Substitutions in a nanobody against NlpE

The starting design is a nanobody (VHH) modelled against NlpE, a putative gammaproteobacterial lipoprotein involved in copper resistance.

Target sequence: MKAISRNTLVAAGLLLLTACASDPNPDTNFIRVTERFGGTLPCNDCQGIHTDLILKRSASTGAPAGFYLHETRIDAPGGERVNTSWGQWSHSDGKGSRQQDLYVLHPEVGEQRLYQSDADGKLQPLDARGNPVNNAEGDPVLLNRIASELAAATP

Starting nanobody: DVQLQESGGGSVQAGGSLTLSCTASGLTFRYYVMGWYRQAPGKERELIATIYSNGLTKYKDSVQGRFIITRDNTGDNTKSTVTLQMNRLKPEDTAVYYCNTENLLTGEETWGQGTRVTVSS

In silico complex, binder last:
Amino acid sequence: MKAISRNTLVAAGLLLLTACASDPNPDTNFIRVTERFGGTLPCNDCQGIHTDLILKRSASTGAPAGFYLHETRIDAPGGERVNTSWGQWSHSDGKGSRQQDLYVLHPEVGEQRLYQSDADGKLQPLDARGNPVNNAEGDPVLLNRIASELAAATP
Amino acid sequence: DVQLQESGGGSVQAGGSLTLSCTASGLTFRYYVMGWYRQAPGKERELIATIYSNGLTKYKDSVQGRFIITRDNTGDNTKSTVTLQMNRLKPEDTAVYYCNTENLLTGEETWGQGTRVTVSS
């Protein structure tokens, strides 16, 4: 095995970089103008809360542009109940040493809702005092991104 | 304003234990957490343990199972005391340990003065 083969392998690594450029346009900047998150959250007086959270952003700036939150309480006393919440939301970019990336919902009616984002882009709900919500086993309860709508950034 | 008073620390042989204590006073905001950072010589300061107001905890992998953060729930409403029990100490645990509070919404922090821990082989 010659040193030339090692240099050829380095050149093959450069070819892998060109294969990674298989994205149609590497200069295209995209904004997630709609993100949808889903999951089932714990419920003290029901089987669970099917949660569907929609976050919207301006296509031109990426700034928060509203939310919709649909919550369905399963097997609750009095039957299944749907609660719909909407309003503005804001994003805190992890300014403290813990670098917590927070999504704060500001409903038109009702209390603030808080979520922290993880490295995979999942959302962990926080309770009214900002504490993480975990299941009975102590594991995080997470909302997964189940859909998104992209728009090319407009200058 | 939030003030922190740390105690504990010192020197111990490997395999030993130490307890650090931190009392925060002037807690007037809703969304606070407390925890411990450490900084070894020549290294960056690192988060090692967090305790939330409801008692939930998070640990850095390197201390998980050896360090225990707890909170005293019997204190004054304007004060919170957290304790870091450090067990099975290793020479690599040698550092200055800093107590910290953070407002989760704003990122505003208060830091203790630091407590030296030395673990000898």

Numbering is sequential along each chain, not by an antibody scheme. Every structure and binding outcome here is a computed prediction, not a measurement.

The nanobody sits mainly on two target loops. On the first, target R98 is surrounded by binder V33, Y37, L47, T50, N100 and E102, while target S97 meets binder Y37, E109 and W111. On the second, target residues A128 to P132 face R30 and Y31 of CDR1 and Y52, S53, N54 and L56 of CDR2. Each round makes one substitution in the current lead, initially this design.

Round 1 tries N54->V in CDR2, where the asparagine rests against target N131. In silico, affinity declines relative to the current lead. The variant has no reliable pose, but a branched, nonpolar side chain may be a poor neighbour for the target's amide.

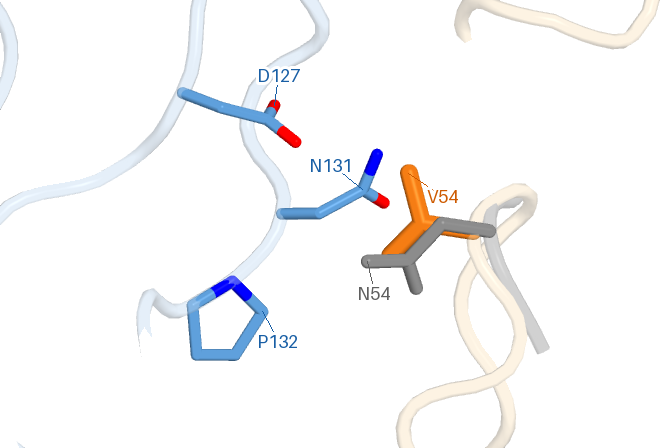
N54->V overlaid on the earlier pose, with the old side chain gray, the new one orange, and target D127, N131 and P132 blue. Only one of the repeated predictions is pictured each time, with dashes for its possible hydrogen bonds; the discussion ignores those that don't recur across predictions.

Round 2 makes L104->F in CDR3, where the leucine grazes target Q100, L102 and G130. Set against the current lead, the variant has inferior predicted binding. Its placement is uncertain; the rigid ring may need more room than the leucine does.

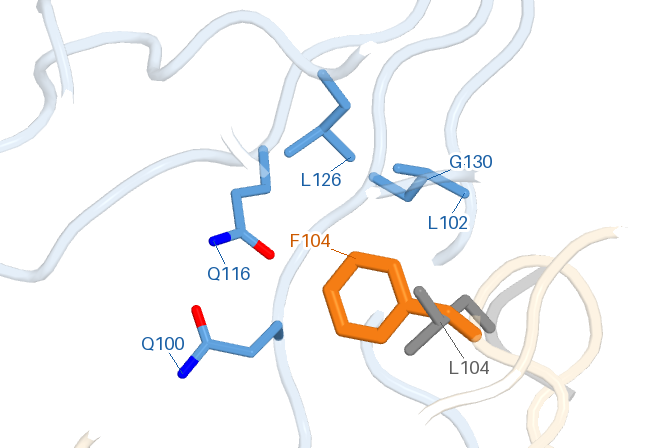
L104->F with target Q100, L102, Q116, L126 and G130.

Round 3 tests N54->D, again replacing the amide beside target N131. In the model, binding probably deteriorates. No dependable pose emerges. Aspartate keeps the shape but loses a hydrogen-bond donor and adds a charge, which nearby target D127 may repel.

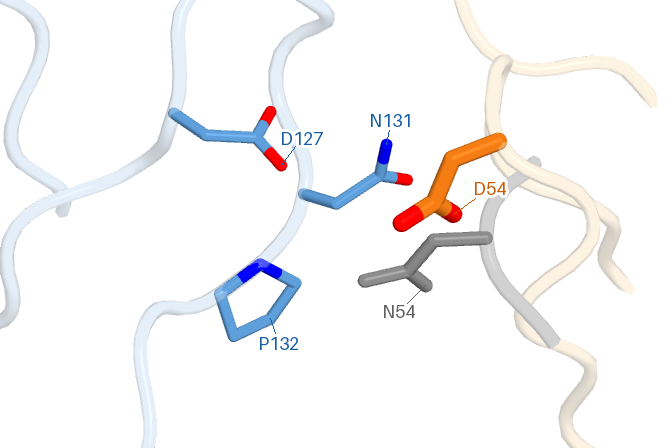
N54->D with target D127, N131 and P132.

Round 4 introduces V33->A in CDR1, shortening a side chain that lies against target R98. The substitution seems unfavorable to predicted binding. The complex is not modelled with confidence, perhaps because this lead relies on the valine to steady the arginine.

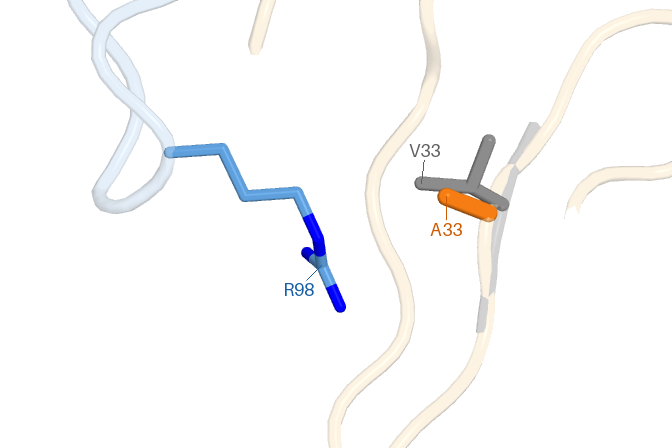
V33->A overlaid on the earlier pose, with target R98.

Round 5 tries Y52->H in CDR2, where the tyrosine covers target N131 and P132. Computed affinity falls below that of the current lead. The variant finds no convincing placement. Aromatic rings pack well on proline, and the smaller, more polar histidine may do so less effectively.

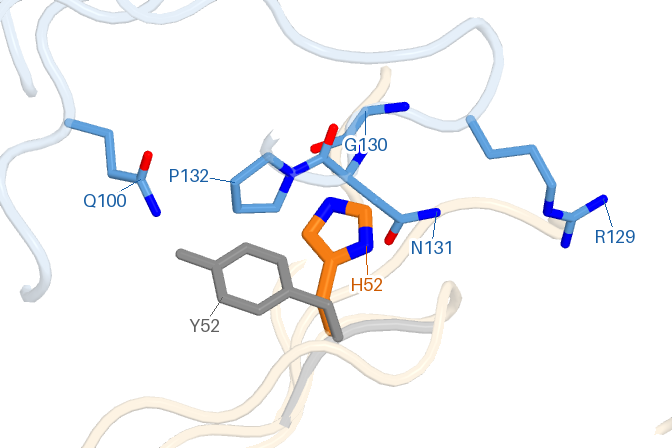
Y52->H overlaid on the earlier pose, with target Q100 and R129 to P132.

Round 6 makes N103->D at a CDR3 position with no persistent target contact. Compared with the current lead, the variant has superior predicted binding, and it is carried forward. D103 has no steady contact either, but binder E102 gains a hydrogen bond to the backbone of target R98. The benefit may be indirect, through the shape of CDR3 or added negative charge facing a basic target loop.

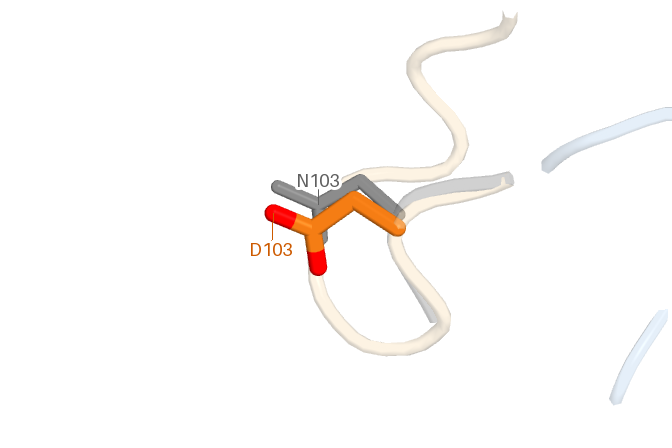
N103->D, with no target residue close enough to be drawn.

Round 7 repeats N54->V beside target N131, now with binder D103 present. Modelled binding probably deteriorates, and by a large margin. Again there is no reliable pose, consistent with a preference for a neutral amide in both backgrounds.

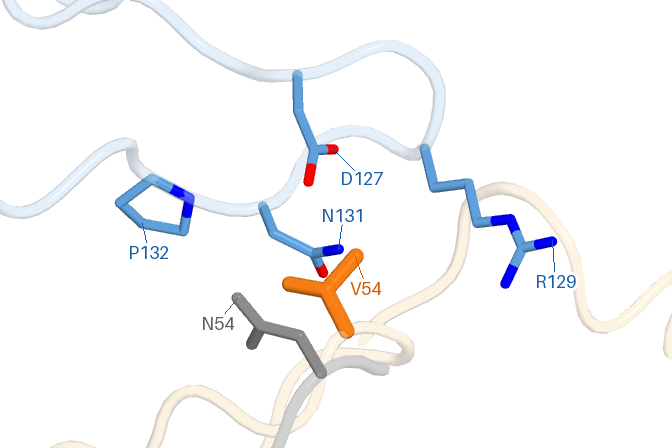
N54->V overlaid on the earlier pose, with target D127, R129, N131 and P132.

Round 8 tests L105->I in CDR3, where the leucine brushes target S92, L102, V104 and Q112. The change appears unfavorable to computed binding. The isoleucine packs against target L114, and its backbone hydrogen-bonds to target S92. These added contacts do not explain the decline.

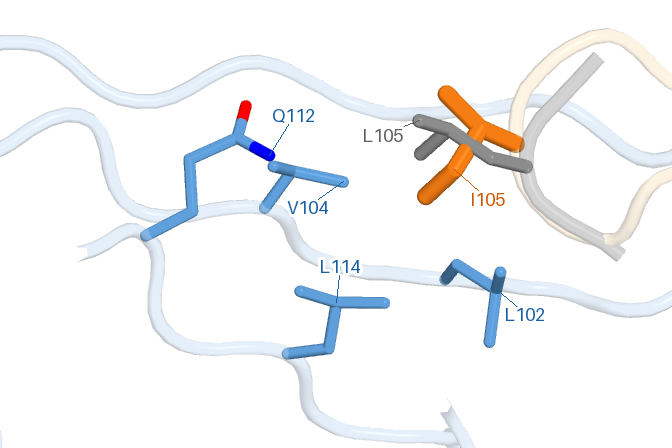
L105->I with target L102, V104, Q112 and L114.

Round 9 introduces S53->A in CDR2, where serine hydrogen-bonds to target N131 through both backbone and side chain. In silico, affinity drops relative to the current lead. The backbone bond survives and binder N54 adds another to target N131, but the hydroxyl's bond is gone and binder Y52 no longer packs against that residue. The hydroxyl likely helps organize this patch.

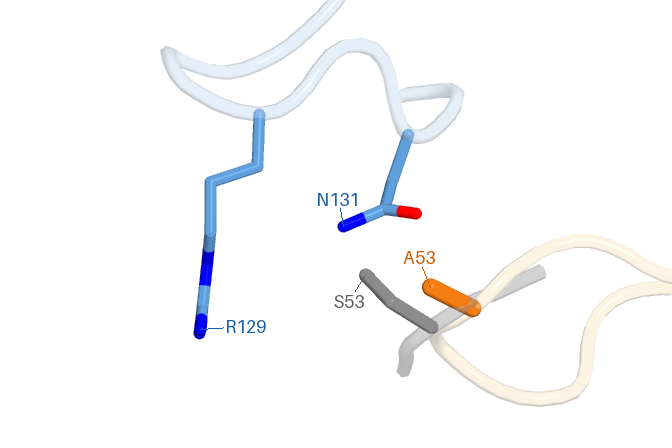
S53->A with target R129 and N131.

Round 10 tries Y52->T, replacing the ring over target N131 and P132. Against the current lead, predicted binding is far inferior. The model cannot place the variant reliably. Together with the histidine result, this suggests that the position needs the reach and broad face of a large ring.

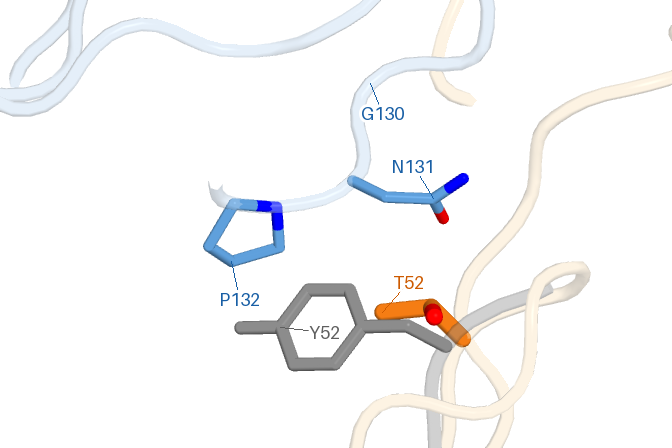
Y52->T overlaid on the earlier pose, with target G130, N131 and P132.

Round 11 makes E109->Y in CDR3. The glutamate lies along target G96 and S97, hydrogen-bonding to the serine's backbone and side chain. Binding is expected to deteriorate sharply. No trustworthy pose results; a bulky phenol presumably cannot reproduce the carboxylate's paired hydrogen bonds.

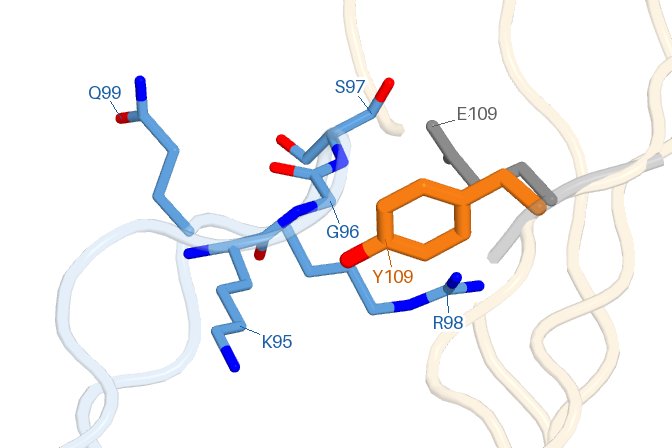
E109->Y overlaid on the earlier pose, with target K95 to Q99.

Round 12 tests E109->T at the same contact with target G96 and S97. This seems strongly unfavorable to predicted binding. The pose is again uncertain. Since a small polar residue fares badly too, glutamate's length and charge probably matter, beyond simply avoiding bulk.

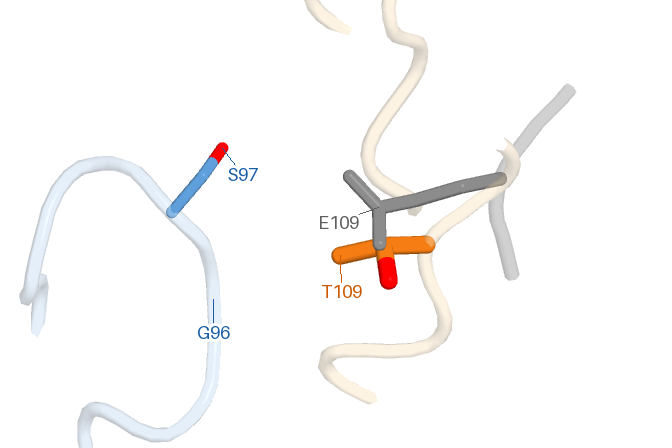
E109->T with target G96 and S97.

Round 13 returns to V33->A, trimming the valine against target R98 in a lead that now carries D103. Computed affinity improves, and the variant becomes the current lead. A33 only grazes target R98, while binder T50 now packs against that arginine. New hydrogen bonds join binder Y37 to target S97 and binder N54 to the backbone of target P132. Binder Y31 loses its packing with target L114 and G130, as does binder W111 with target S97. The smaller residue may let the interface resettle. Only N103->D separates this variant from that of round 4, so the benefit appears to depend on it.

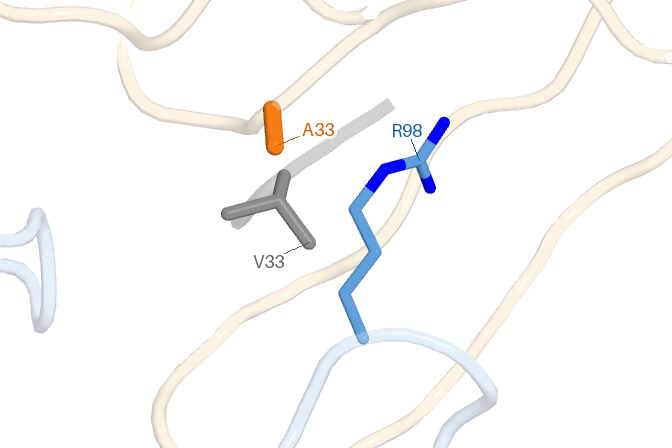
V33->A with target R98.

Round 14 introduces S53->R at the serine that hydrogen-bonds to target N131. Set against the current lead, the variant has far inferior modelled binding. It has no dependable placement. Arginine may be too long for this close contact, and it brings positive charge near target R129.

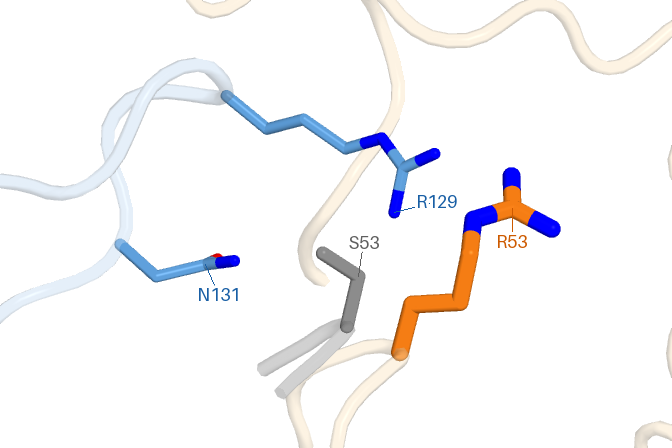
S53->R overlaid on the earlier pose, with target R129 and N131.

Round 15 tries L105->A. In the current lead, this leucine rests on target R129 and its backbone hydrogen-bonds to target Q99. Binding is predicted to deteriorate greatly. No clear pose emerges. Alanine could still offer the backbone bond, so lost side-chain packing is the likelier cause.

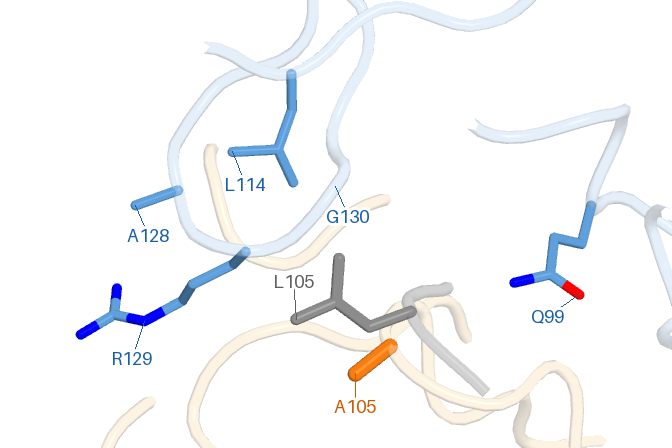
L105->A overlaid on the earlier pose, with target Q99, L114 and A128 to G130.

Round 16 repeats E109->Y with binder A33 in place, where the glutamate still holds target G96 and S97. The substitution appears highly unfavorable to computed binding. The variant again lacks a reliable pose, suggesting that the resettled interface still depends on the carboxylate.

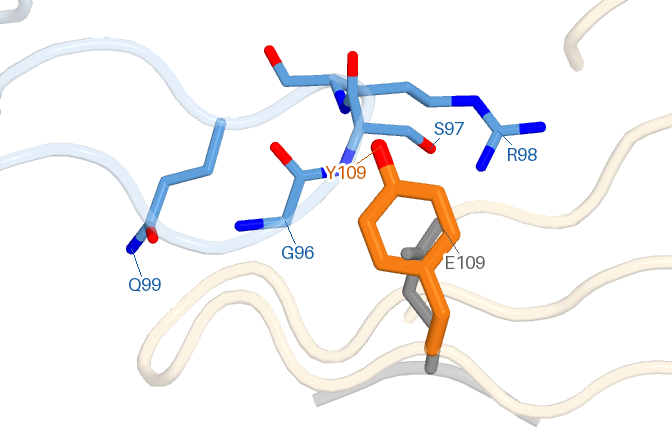
E109->Y overlaid on the earlier pose, with target G96 to Q99.

The best design overall is V33->A + N103->D, from round 13. Its predicted binding is far better than the starting design's, and its interface is modelled with moderate confidence.

Final nanobody: DVQLQESGGGSVQAGGSLTLSCTASGLTFRYYAMGWYRQAPGKERELIATIYSNGLTKYKDSVQGRFIITRDNTGDNTKSTVTLQMNRLKPEDTAVYYCNTEDLLTGEETWGQGTRVTVSS

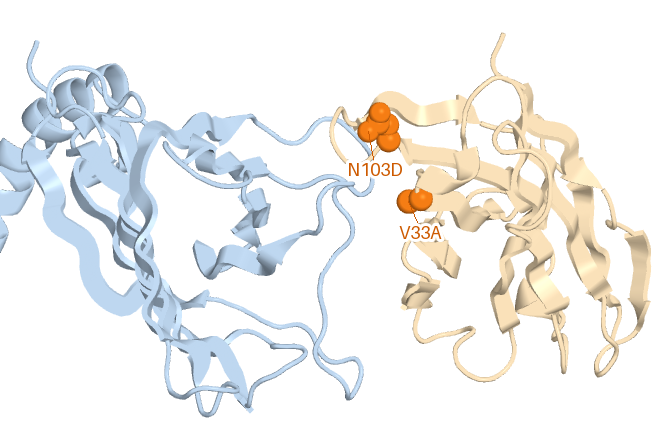
The whole final complex, with the target pale blue, the binder pale orange, and the side chains of binder A33 and D103 as orange spheres.

The predictions favor a binder that meets the target's G96 to Q99 loop with acidic and polar side chains. Binder E109 hydrogen-bonds to target S97, assisted by binder Y37. Target R98 takes a salt bridge from binder E102, hydrogen bonds from binder T50 and N100, and packing from binder L47. Aspartate is favored at binder position 103 despite having no steady contact, and alanine at 33 is favored only alongside it.

At the target's R129 to P132 stretch, the predictions favor a large aromatic ring at binder position 52, a small hydroxyl at 53, a neutral amide at 54, and leucines at 104 and 105, whose backbones also bond to target Q99. They argue against histidine or threonine at 52, alanine or arginine at 53, valine or aspartate at 54, phenylalanine at 104, isoleucine or alanine at 105, and tyrosine or threonine at 109. As position 33 shows, such preferences can shift when another part of the binder changes.